Mutations in a nanobody against bacterial cysteine dioxygenase

The target is cysteine dioxygenase from a bacterium, possibly one domain of a longer protein.

Target sequence: MTRYVEMPSFVSALEEMAAHGVDRAGVQSYLEQTLIAPASLDPYVWYRSDRYTRNGIHKSEAFEILVLCWRPGHKAPIHGHEGELCWARVERGRLRFVDYRLVSEQPLVLEPSGPPVDGAVGHVDGPADLHSVENCEQFGESAVTLHVYSRPYPECDIYDLERGERRRVRMTYDTVAEKLES

Starting nanobody, numbered sequentially along the chain: QVQLVESGGGLVQAGGSLRLSCAASGRTEDIQSSGWFRQAPGKEREIVGAIRYITGMTYYADSVRGRVTISRDYAQNTVYLQMNSLKPEDTAVYYCAATPRTRNVDVDVASDYDYWGQGTQVTVSS

Modelled complex:
Amino acid sequence: MTRYVEMPSFVSALEEMAAHGVDRAGVQSYLEQTLIAPASLDPYVWYRSDRYTRNGIHKSEAFEILVLCWRPGHKAPIHGHEGELCWARVERGRLRFVDYRLVSEQPLVLEPSGPPVDGAVGHVDGPADLHSVENCEQFGESAVTLHVYSRPYPECDIYDLERGERRRVRMTYDTVAEKLES
Amino acid sequence: QVQLVESGGGLVQAGGSLRLSCAASGRTEDIQSSGWFRQAPGKEREIVGAIRYITGMTYYADSVRGRVTISRDYAQNTVYLQMNSLKPEDTAVYYCAATPRTRNVDVDVASDYDYWGQGTQVTVSS
């Protein structure tokens, strides 16, 4: 049974879990049982035309929390998570998740490790490793995901399968909630 | 009707700072967000940054991130763009824009903004 929670309550619940040593299964279960109340989510939803947005909600030593907003056609390429746990919950719309496994580093070869999963509202992807995420054009509506990372990381690798290339990119925010100071 | 008037432009040496102001008048209670766009000669108008009124959340284009700050004075109906560490490539006409819409607005798309000022020139000498 999914219950709606306010964003501040959601953040507090995660920090309380971290303070009491709640493991990854506890975080997973909480994400599966909740959604952010629409009126509490709306203030953090902001789109851009050329790519998905990364909207910083909360950052502590225990967790980094973001809202990502995706117009149809927006895609996060195959990327890793620097050894950190990453969950994504679909708050609005639908997204396609594809998991990959590394087959070879030289030459660089990654293969899908299973079929694509199209997650609608309430779907929890994670804890993720190598994956791509896309708001497929045919889905026809904008999407919003809530992301929880076990620790902030400033950079990650992205992978281009067509070119066989790995590139290191800096993770940035498109917007930052007032309490997230840079 | 909403009217927007920019001020604070001028000539500045590279590495310098400027603060642009955008004063709003008319039916300002309808505004949901404001943005700053710039247009260099021969280039398309591009987003610099924006602020969402209800939350105060700010957006900055990658080319200026870390060097600009948008703030709002609610009592004066004015939005500011503080620009630091200015570079010659920041030379442009800067425009203030605003929109009453909450949905179907991409922060970086100029045609999604309903109200526009006439612009203020910023020139950064090398």
């Amino acid at each position: 049974m999914t219950r709606y929670v306010e964003m501040p309550s959601f953040v507090s619940a995660l920090e309380e879990m971290a303070a009491h040593g709640v493991d990854r299964a506890g975080v997973q279960s909480y994400l599966e049982q909740t959604l952010i109340a629409p009126a509490s989510l709306d203030p953090y939803v902001w789109y851009r035309s050329d790519r998905y947005t990364r909207n910083g909600i909360h950052k502590s030593e225990a967790f980094e929390i973001l809202v990502l907003c995706w117009r149809p056609g927006h895609k996060a390429p195959i990327h890793g998570h620097e050894g950190e746990l990453c969950w994504a919950r679909v708050e609005r719309g639908r997204l396609r998740f594809v998991d990959y496994r590394l087959v070879s580093e030289q030459p660089l070869v990654l293969e899908p490790s299973g079929p694509p999963v199209d997650g609608a509202v309430g779907h929890v992807d994670g804890p993720a490793d190598l994956h791509s995420v896309e708001n497929c054009e045919q889905f026809g509506e904008s999407a919003v995901t809530l992301h929880v990372y076990s620790r902030p990381y400033p950079e990650c690798d992205i992978y281009d399968l067509e070119r066989g290339e790995r590139r290191r990119v800096r993770m940035t925010y498109d917007t930052v909630a007032e309490k997230l100071e840079s | 009707q909403v009217q927007l008037v920019e001020s604070g432009g001028g000539l500045v040496q590279a590495g310098g700072s400027l603060r642009l102001s955008c004063a709003a008048s008319g039916r300002t209670e309808d505004i949901q967000s404001s943005g700053w766009f710039r247009q260099a000669p021969g280039k398309e108008r591009e987003i610099v940054g924006a602020i969402r009124y209800i939350t105060g959340m700010t957006y900055y284009a990658d080319s200026v991130r870390g060097r600009v700050t948008i703030s709002r004075d609610y009592a004066q109906n004015t939005v500011y763009l503080q620009m630091n560490s200015l570079k010659p490539e920041d030379t442009a006409v800067y425009y203030c824009a605003a929109t009453p819409r909450t949905r179907n607005v991409d922060v970086d798309v100029a045609s999604d903004y309903d109200y526009w000022g006439q612009g203020t020139q910023v020139t950064v000498s090398s």

The structures are computed, and each effect on binding described here likewise rests on a calculated judgement of the interface, not on an experiment.

The first variant carries two mutations, R52->W in CDR2 and N104->W in CDR3. In the starting design, the side chain of R52 hydrogen-bonds to the backbone of the target's V45 and lies against the target's W46, while N104 only grazes the target's R71. On this prediction, the pair would make binding much weaker, and the starting design remains the incumbent. Neither tryptophan has a reliably modelled position, so there are no new contacts to read. The bulk of two large aromatic side chains may be the problem, but the pair cannot be separated.

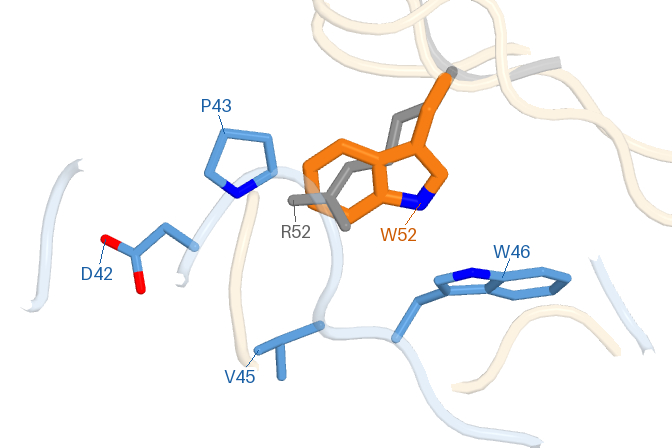
Close-up of R52->W near the target's D42, P43, V45 and W46, with the old side chain in gray, the new one in orange and the target's residues in blue. Dashes in these pictures mark polar contacts in a single prediction; the text goes by what most predictions agree on, which may be fewer bonds.

The second variant combines M57->K in CDR2 with D108->H in CDR3. M57 sits among the target's Y44, T175, V176 and A177. D108 contacts the target's R48 and S49, hydrogen-bonding to both the side chain and the backbone of S49, although it lies close to the like-charged D50 of the target. This variant is likely to bind the target far less avidly than the incumbent, which stands. Neither new side chain is placed with confidence. A charged lysine probably suits the largely nonpolar surroundings of position 57 poorly, but the histidine may contribute as much to the loss.

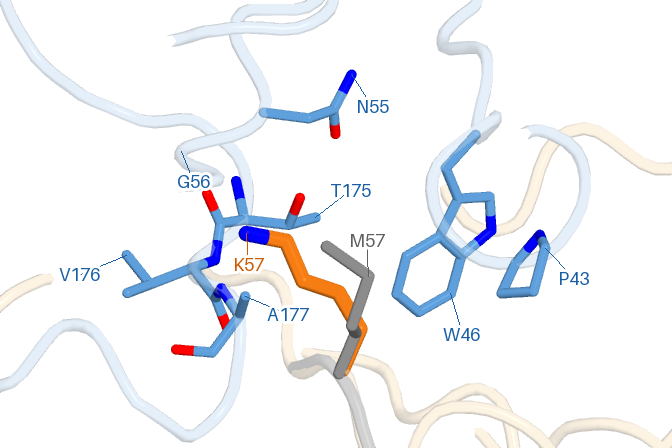
Close-up of M57->K, laid onto the pose of the earlier design, with the target's P43, W46, N55, G56, T175, V176 and A177.

The third variant has one mutation, Y59->K in CDR2. Y59 packs against the target's W46, D174 and T175 and hydrogen-bonds to its R48. The predicted call for Y59->K is much worse, and the incumbent is retained. The lysine has no dependable modelled position. A plausible reason is the loss of the aromatic ring, which lysine cannot replace against W46.

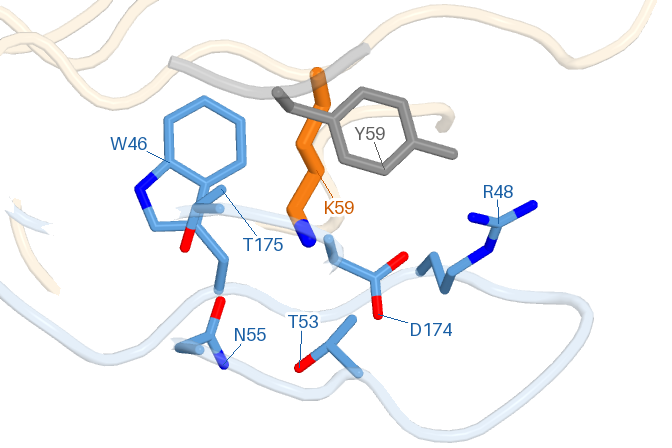
Close-up of Y59->K with the target's W46, R48, T53, N55, D174 and T175.

The next variant pairs R52->S with V105->E in CDR3. R52 is again the residue that bonds to the backbone of V45 and rests on W46; V105 makes only slight contact with the target's Y47 and R71. The variant's engagement with the target likely remains steady, and the incumbent is kept. S52 still touches W46 but loses the hydrogen bond to V45, and E105 stays as peripheral as the valine was. Elsewhere, the binder's T58 gains a backbone-to-backbone hydrogen bond with the target's V176, while D106 loses its packing on R48. These changes may offset one another, though the contacts cannot prove it.

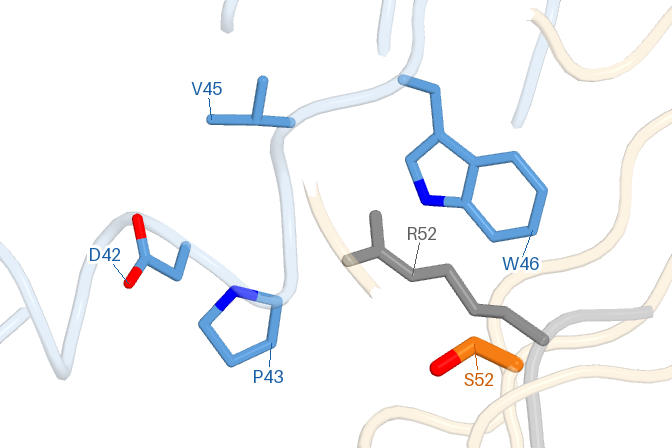
Close-up of R52->S with the target's D42, P43, V45 and W46.

Position 59 is then changed to the opposite charge, Y59->D. The tyrosine being replaced still packs on W46, D174 and T175 and hydrogen-bonds to R48. The binder bearing Y59->D is predicted to stick to the target much worse than the incumbent, which stays in place. D59 does form a salt bridge with the target's R48, but it also sits against D174, a like charge, and the binder's R65 gains a salt bridge with that same D174. The new ionic contacts apparently do not make up for the missing aromatic surface.

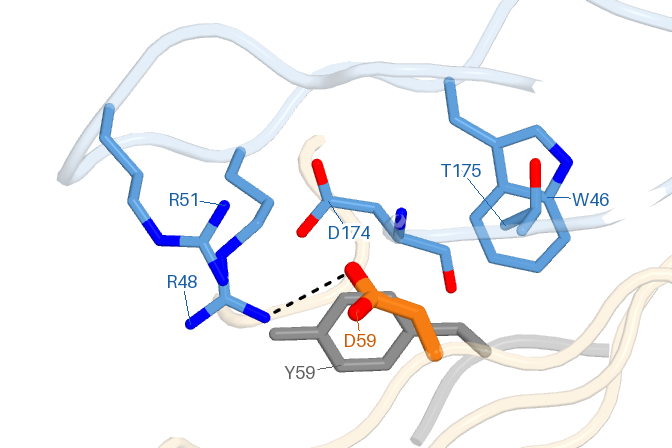
Close-up of Y59->D with the target's W46, R48, R51, D174 and T175.

The following variant tests D108->V alone. The aspartate packs on R48 and S49 and holds S49 through hydrogen bonds to its side chain and backbone, with the target's D50 nearby. On this prediction, D108->V would make binding much weaker, and the incumbent is unchanged. The valine has no confidently modelled position. Its side chain cannot form hydrogen bonds, which probably accounts for much of the loss.

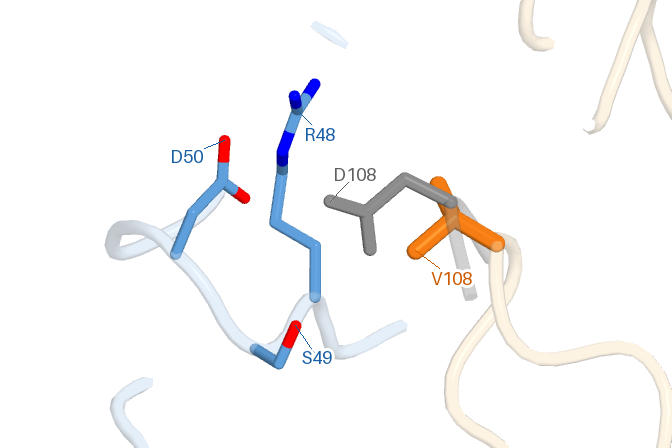
Close-up of D108->V with the target's R48, S49 and D50.

In V107->P, the mutation falls in the middle of the CDR3 contact. V107 packs on the target's W46 and R48, and its backbone hydrogen-bonds with the backbone of the target's Y47. The variant is likely to bind the target less avidly than the incumbent, which is kept. P107 touches W46 but loses R48 and the backbone bond to Y47. Y59 also loses its hydrogen bond to R48 and D106 its packing on S49, while the binder's I54 gains contact with the target's E181. Proline restricts the backbone and limits its hydrogen bonding, a likely cause of the loss.

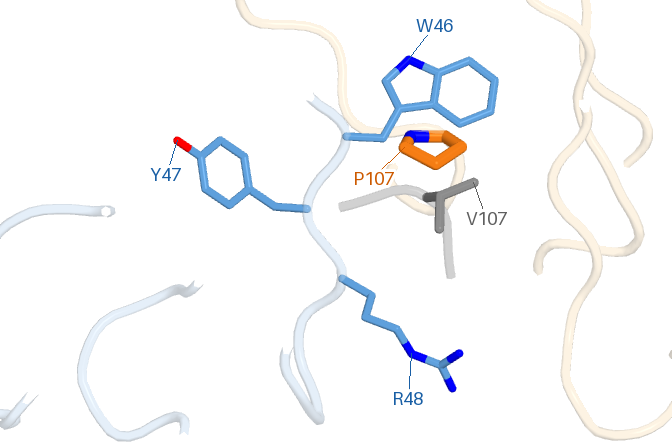
Close-up of V107->P with the target's W46, Y47 and R48.

Another paired variant joins A50->Y in CDR2 to V105->Q. A50 is a small residue packed on W46, and V105 lightly touches Y47 and R71. The predicted call for the pair is worse, leaving the incumbent as it was. Y50 keeps no steady contact with the target, and Q105 is as marginal as the valine. R52 loses its packing on W46, and M57 loses Y44 and A177. The larger tyrosine may disturb its neighbours, although the glutamine's share is unknown.

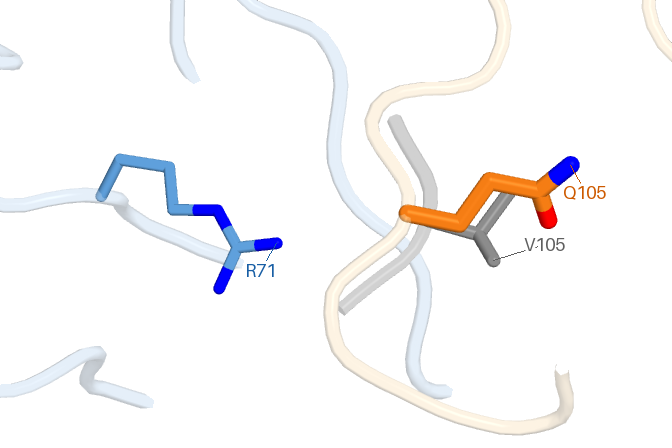
Close-up of V105->Q with the target's R71.

The next pair is R52->Y with N104->Y. The arginine bonds to the V45 backbone and packs on W46; the asparagine only brushes R71. The variant's engagement with the target likely fades sharply, so the incumbent stands. No reliable position is modelled for either tyrosine. As with the two tryptophans, aromatic bulk is a possible reason, and again the two positions cannot be told apart.

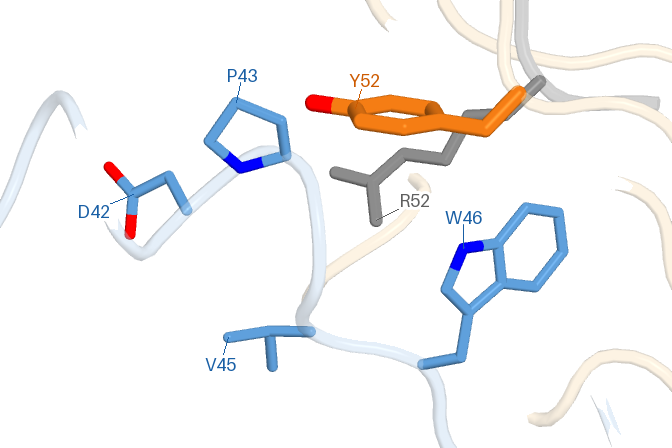
Close-up of R52->Y with the target's D42, P43, V45 and W46.

The mutation I54->E lies in CDR2, where the isoleucine has no steady contact with the target. The binder bearing I54->E is predicted to stick to the target better than the incumbent, and it becomes the new incumbent. E54 now packs on the target's P43. The longer side chain probably allows this added contact.

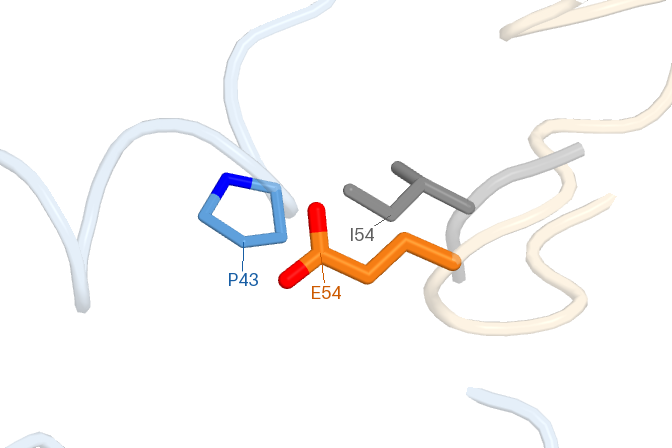
Close-up of I54->E with the target's P43.

Built on that design, the next variant carries D106->P in CDR3. D106 packs on R48 and forms a salt bridge with the target's R71. On this prediction, D106->P would make binding weaker, and the incumbent with E54 is retained. P106 touches R48, S49 and R71, and the binder's D62 gains a salt bridge with R48, while R52 loses its contact with P43. The lost charge pairing with R71 is the likeliest reason, since proline carries no charge.

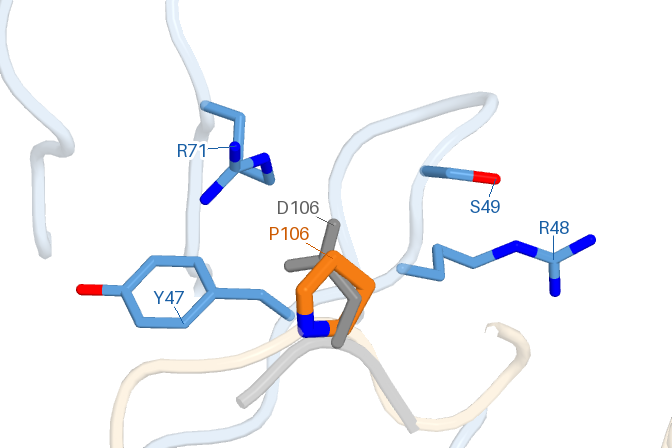
Close-up of D106->P with the target's Y47, R48, S49 and R71.

Position 54 is revisited with E54->V, which replaces the glutamate resting on P43. The variant is likely to bind the target less avidly than the incumbent, which keeps its glutamate. V54 makes no steady contact with the target. The shorter valine probably does not extend to P43.

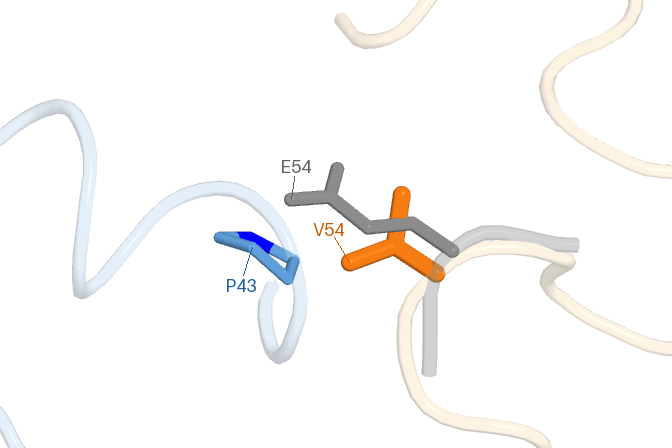
Close-up of E54->V with the target's P43.

S33->A moves to CDR1, where the serine only skims the target's W46. The predicted call for S33->A is no difference, and the incumbent is kept. A33 skims W46 in the same way, although Y59 loses its packing on that tryptophan. One small side chain has replaced another, which may be why little changes.

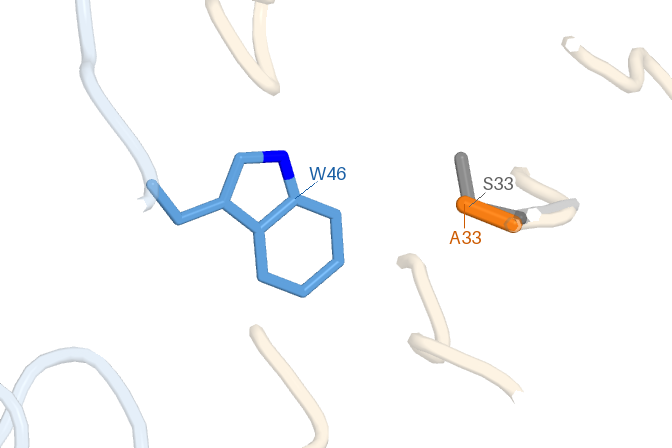
Close-up of S33->A with the target's W46.

At the same position, S33->D replaces the serine that lightly touches W46. The variant's engagement with the target likely intensifies, and this design becomes the incumbent. D33 packs on W46 more fully than serine did. Its slightly larger side chain may explain the contact; whether its charge matters is not clear from the contacts.

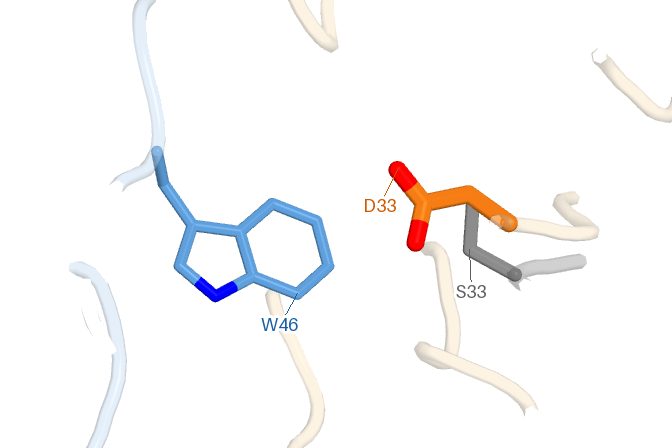
Close-up of S33->D with the target's W46.

The last variant combines N104->D and V105->I in CDR3. In the incumbent, N104 hydrogen-bonds to the target's R71, and the backbone of V105 does so as well. The binder bearing both mutations is predicted to stick to the target better than the incumbent, and it replaces it. D104 forms a salt bridge with R71, and I105 keeps the backbone hydrogen bond. The added negative charge beside an arginine is a likely reason, but the isoleucine's contribution is not isolated.

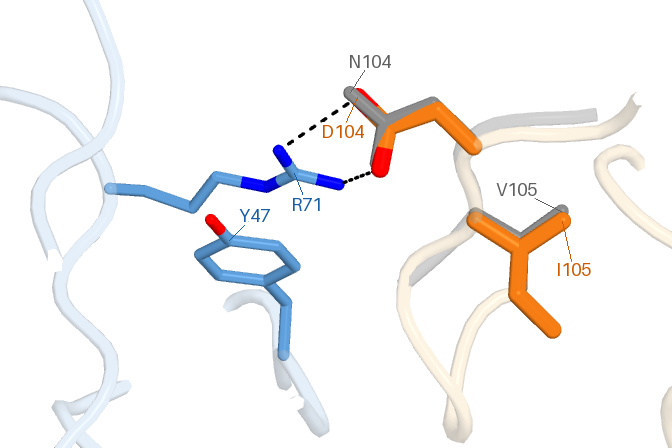
Close-up of N104->D and V105->I with the target's Y47 and R71.

This last variant is the best design overall. It carries S33->D, I54->E, N104->D and V105->I, and is predicted to bind much more strongly than the starting nanobody.

Final nanobody sequence: QVQLVESGGGLVQAGGSLRLSCAASGRTEDIQDSGWFRQAPGKEREIVGAIRYETGMTYYADSVRGRVTISRDYAQNTVYLQMNSLKPEDTAVYYCAATPRTRDIDVDVASDYDYWGQGTQVTVSS

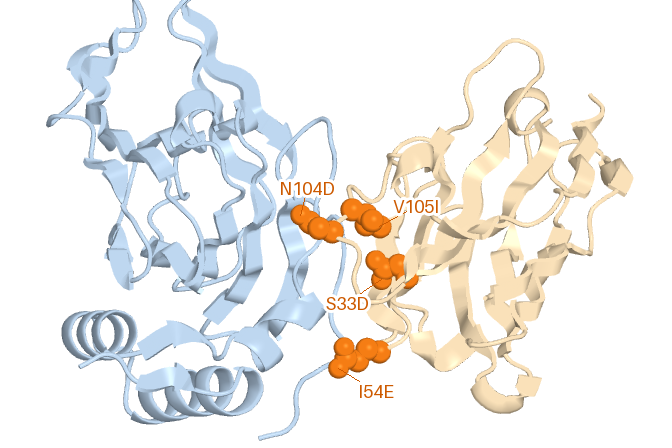
The whole final complex, with the target in pale blue, the binder in pale orange and the side chains that differ from the start as orange spheres.

Taken together, the predictions favor a binder that surrounds the target's W46 and meets its arginines, R48 and R71, with acidic or hydrogen-bonding groups. Position 59 calls for tyrosine: both a positive and a negative replacement are predicted to be much worse, even when the latter gains a salt bridge. Position 108 needs aspartate for its hydrogen bonds to S49; valine alone is costly there, and histidine fails in a pair. Position 106 favors an acid facing R71 over proline, and position 104 probably does too, though its aspartate arrived together with I105. At position 107, a residue that preserves the backbone bond to Y47 is preferred to proline.

Around these contacts, position 54 favors a side chain that rests on P43, as glutamate does and valine or isoleucine does not. Position 33 gains from aspartate, while alanine merely matches serine. Position 50 seems to want a small residue and position 57 a nonpolar one, but both inferences come from paired mutations. Position 52 appears to tolerate serine, also in a pair, so the arginine's bond to V45 may not be essential. What the predictions advise against is a large aromatic residue at 52 and 104 together, the loss of the ring at 59, and proline at 106 or 107.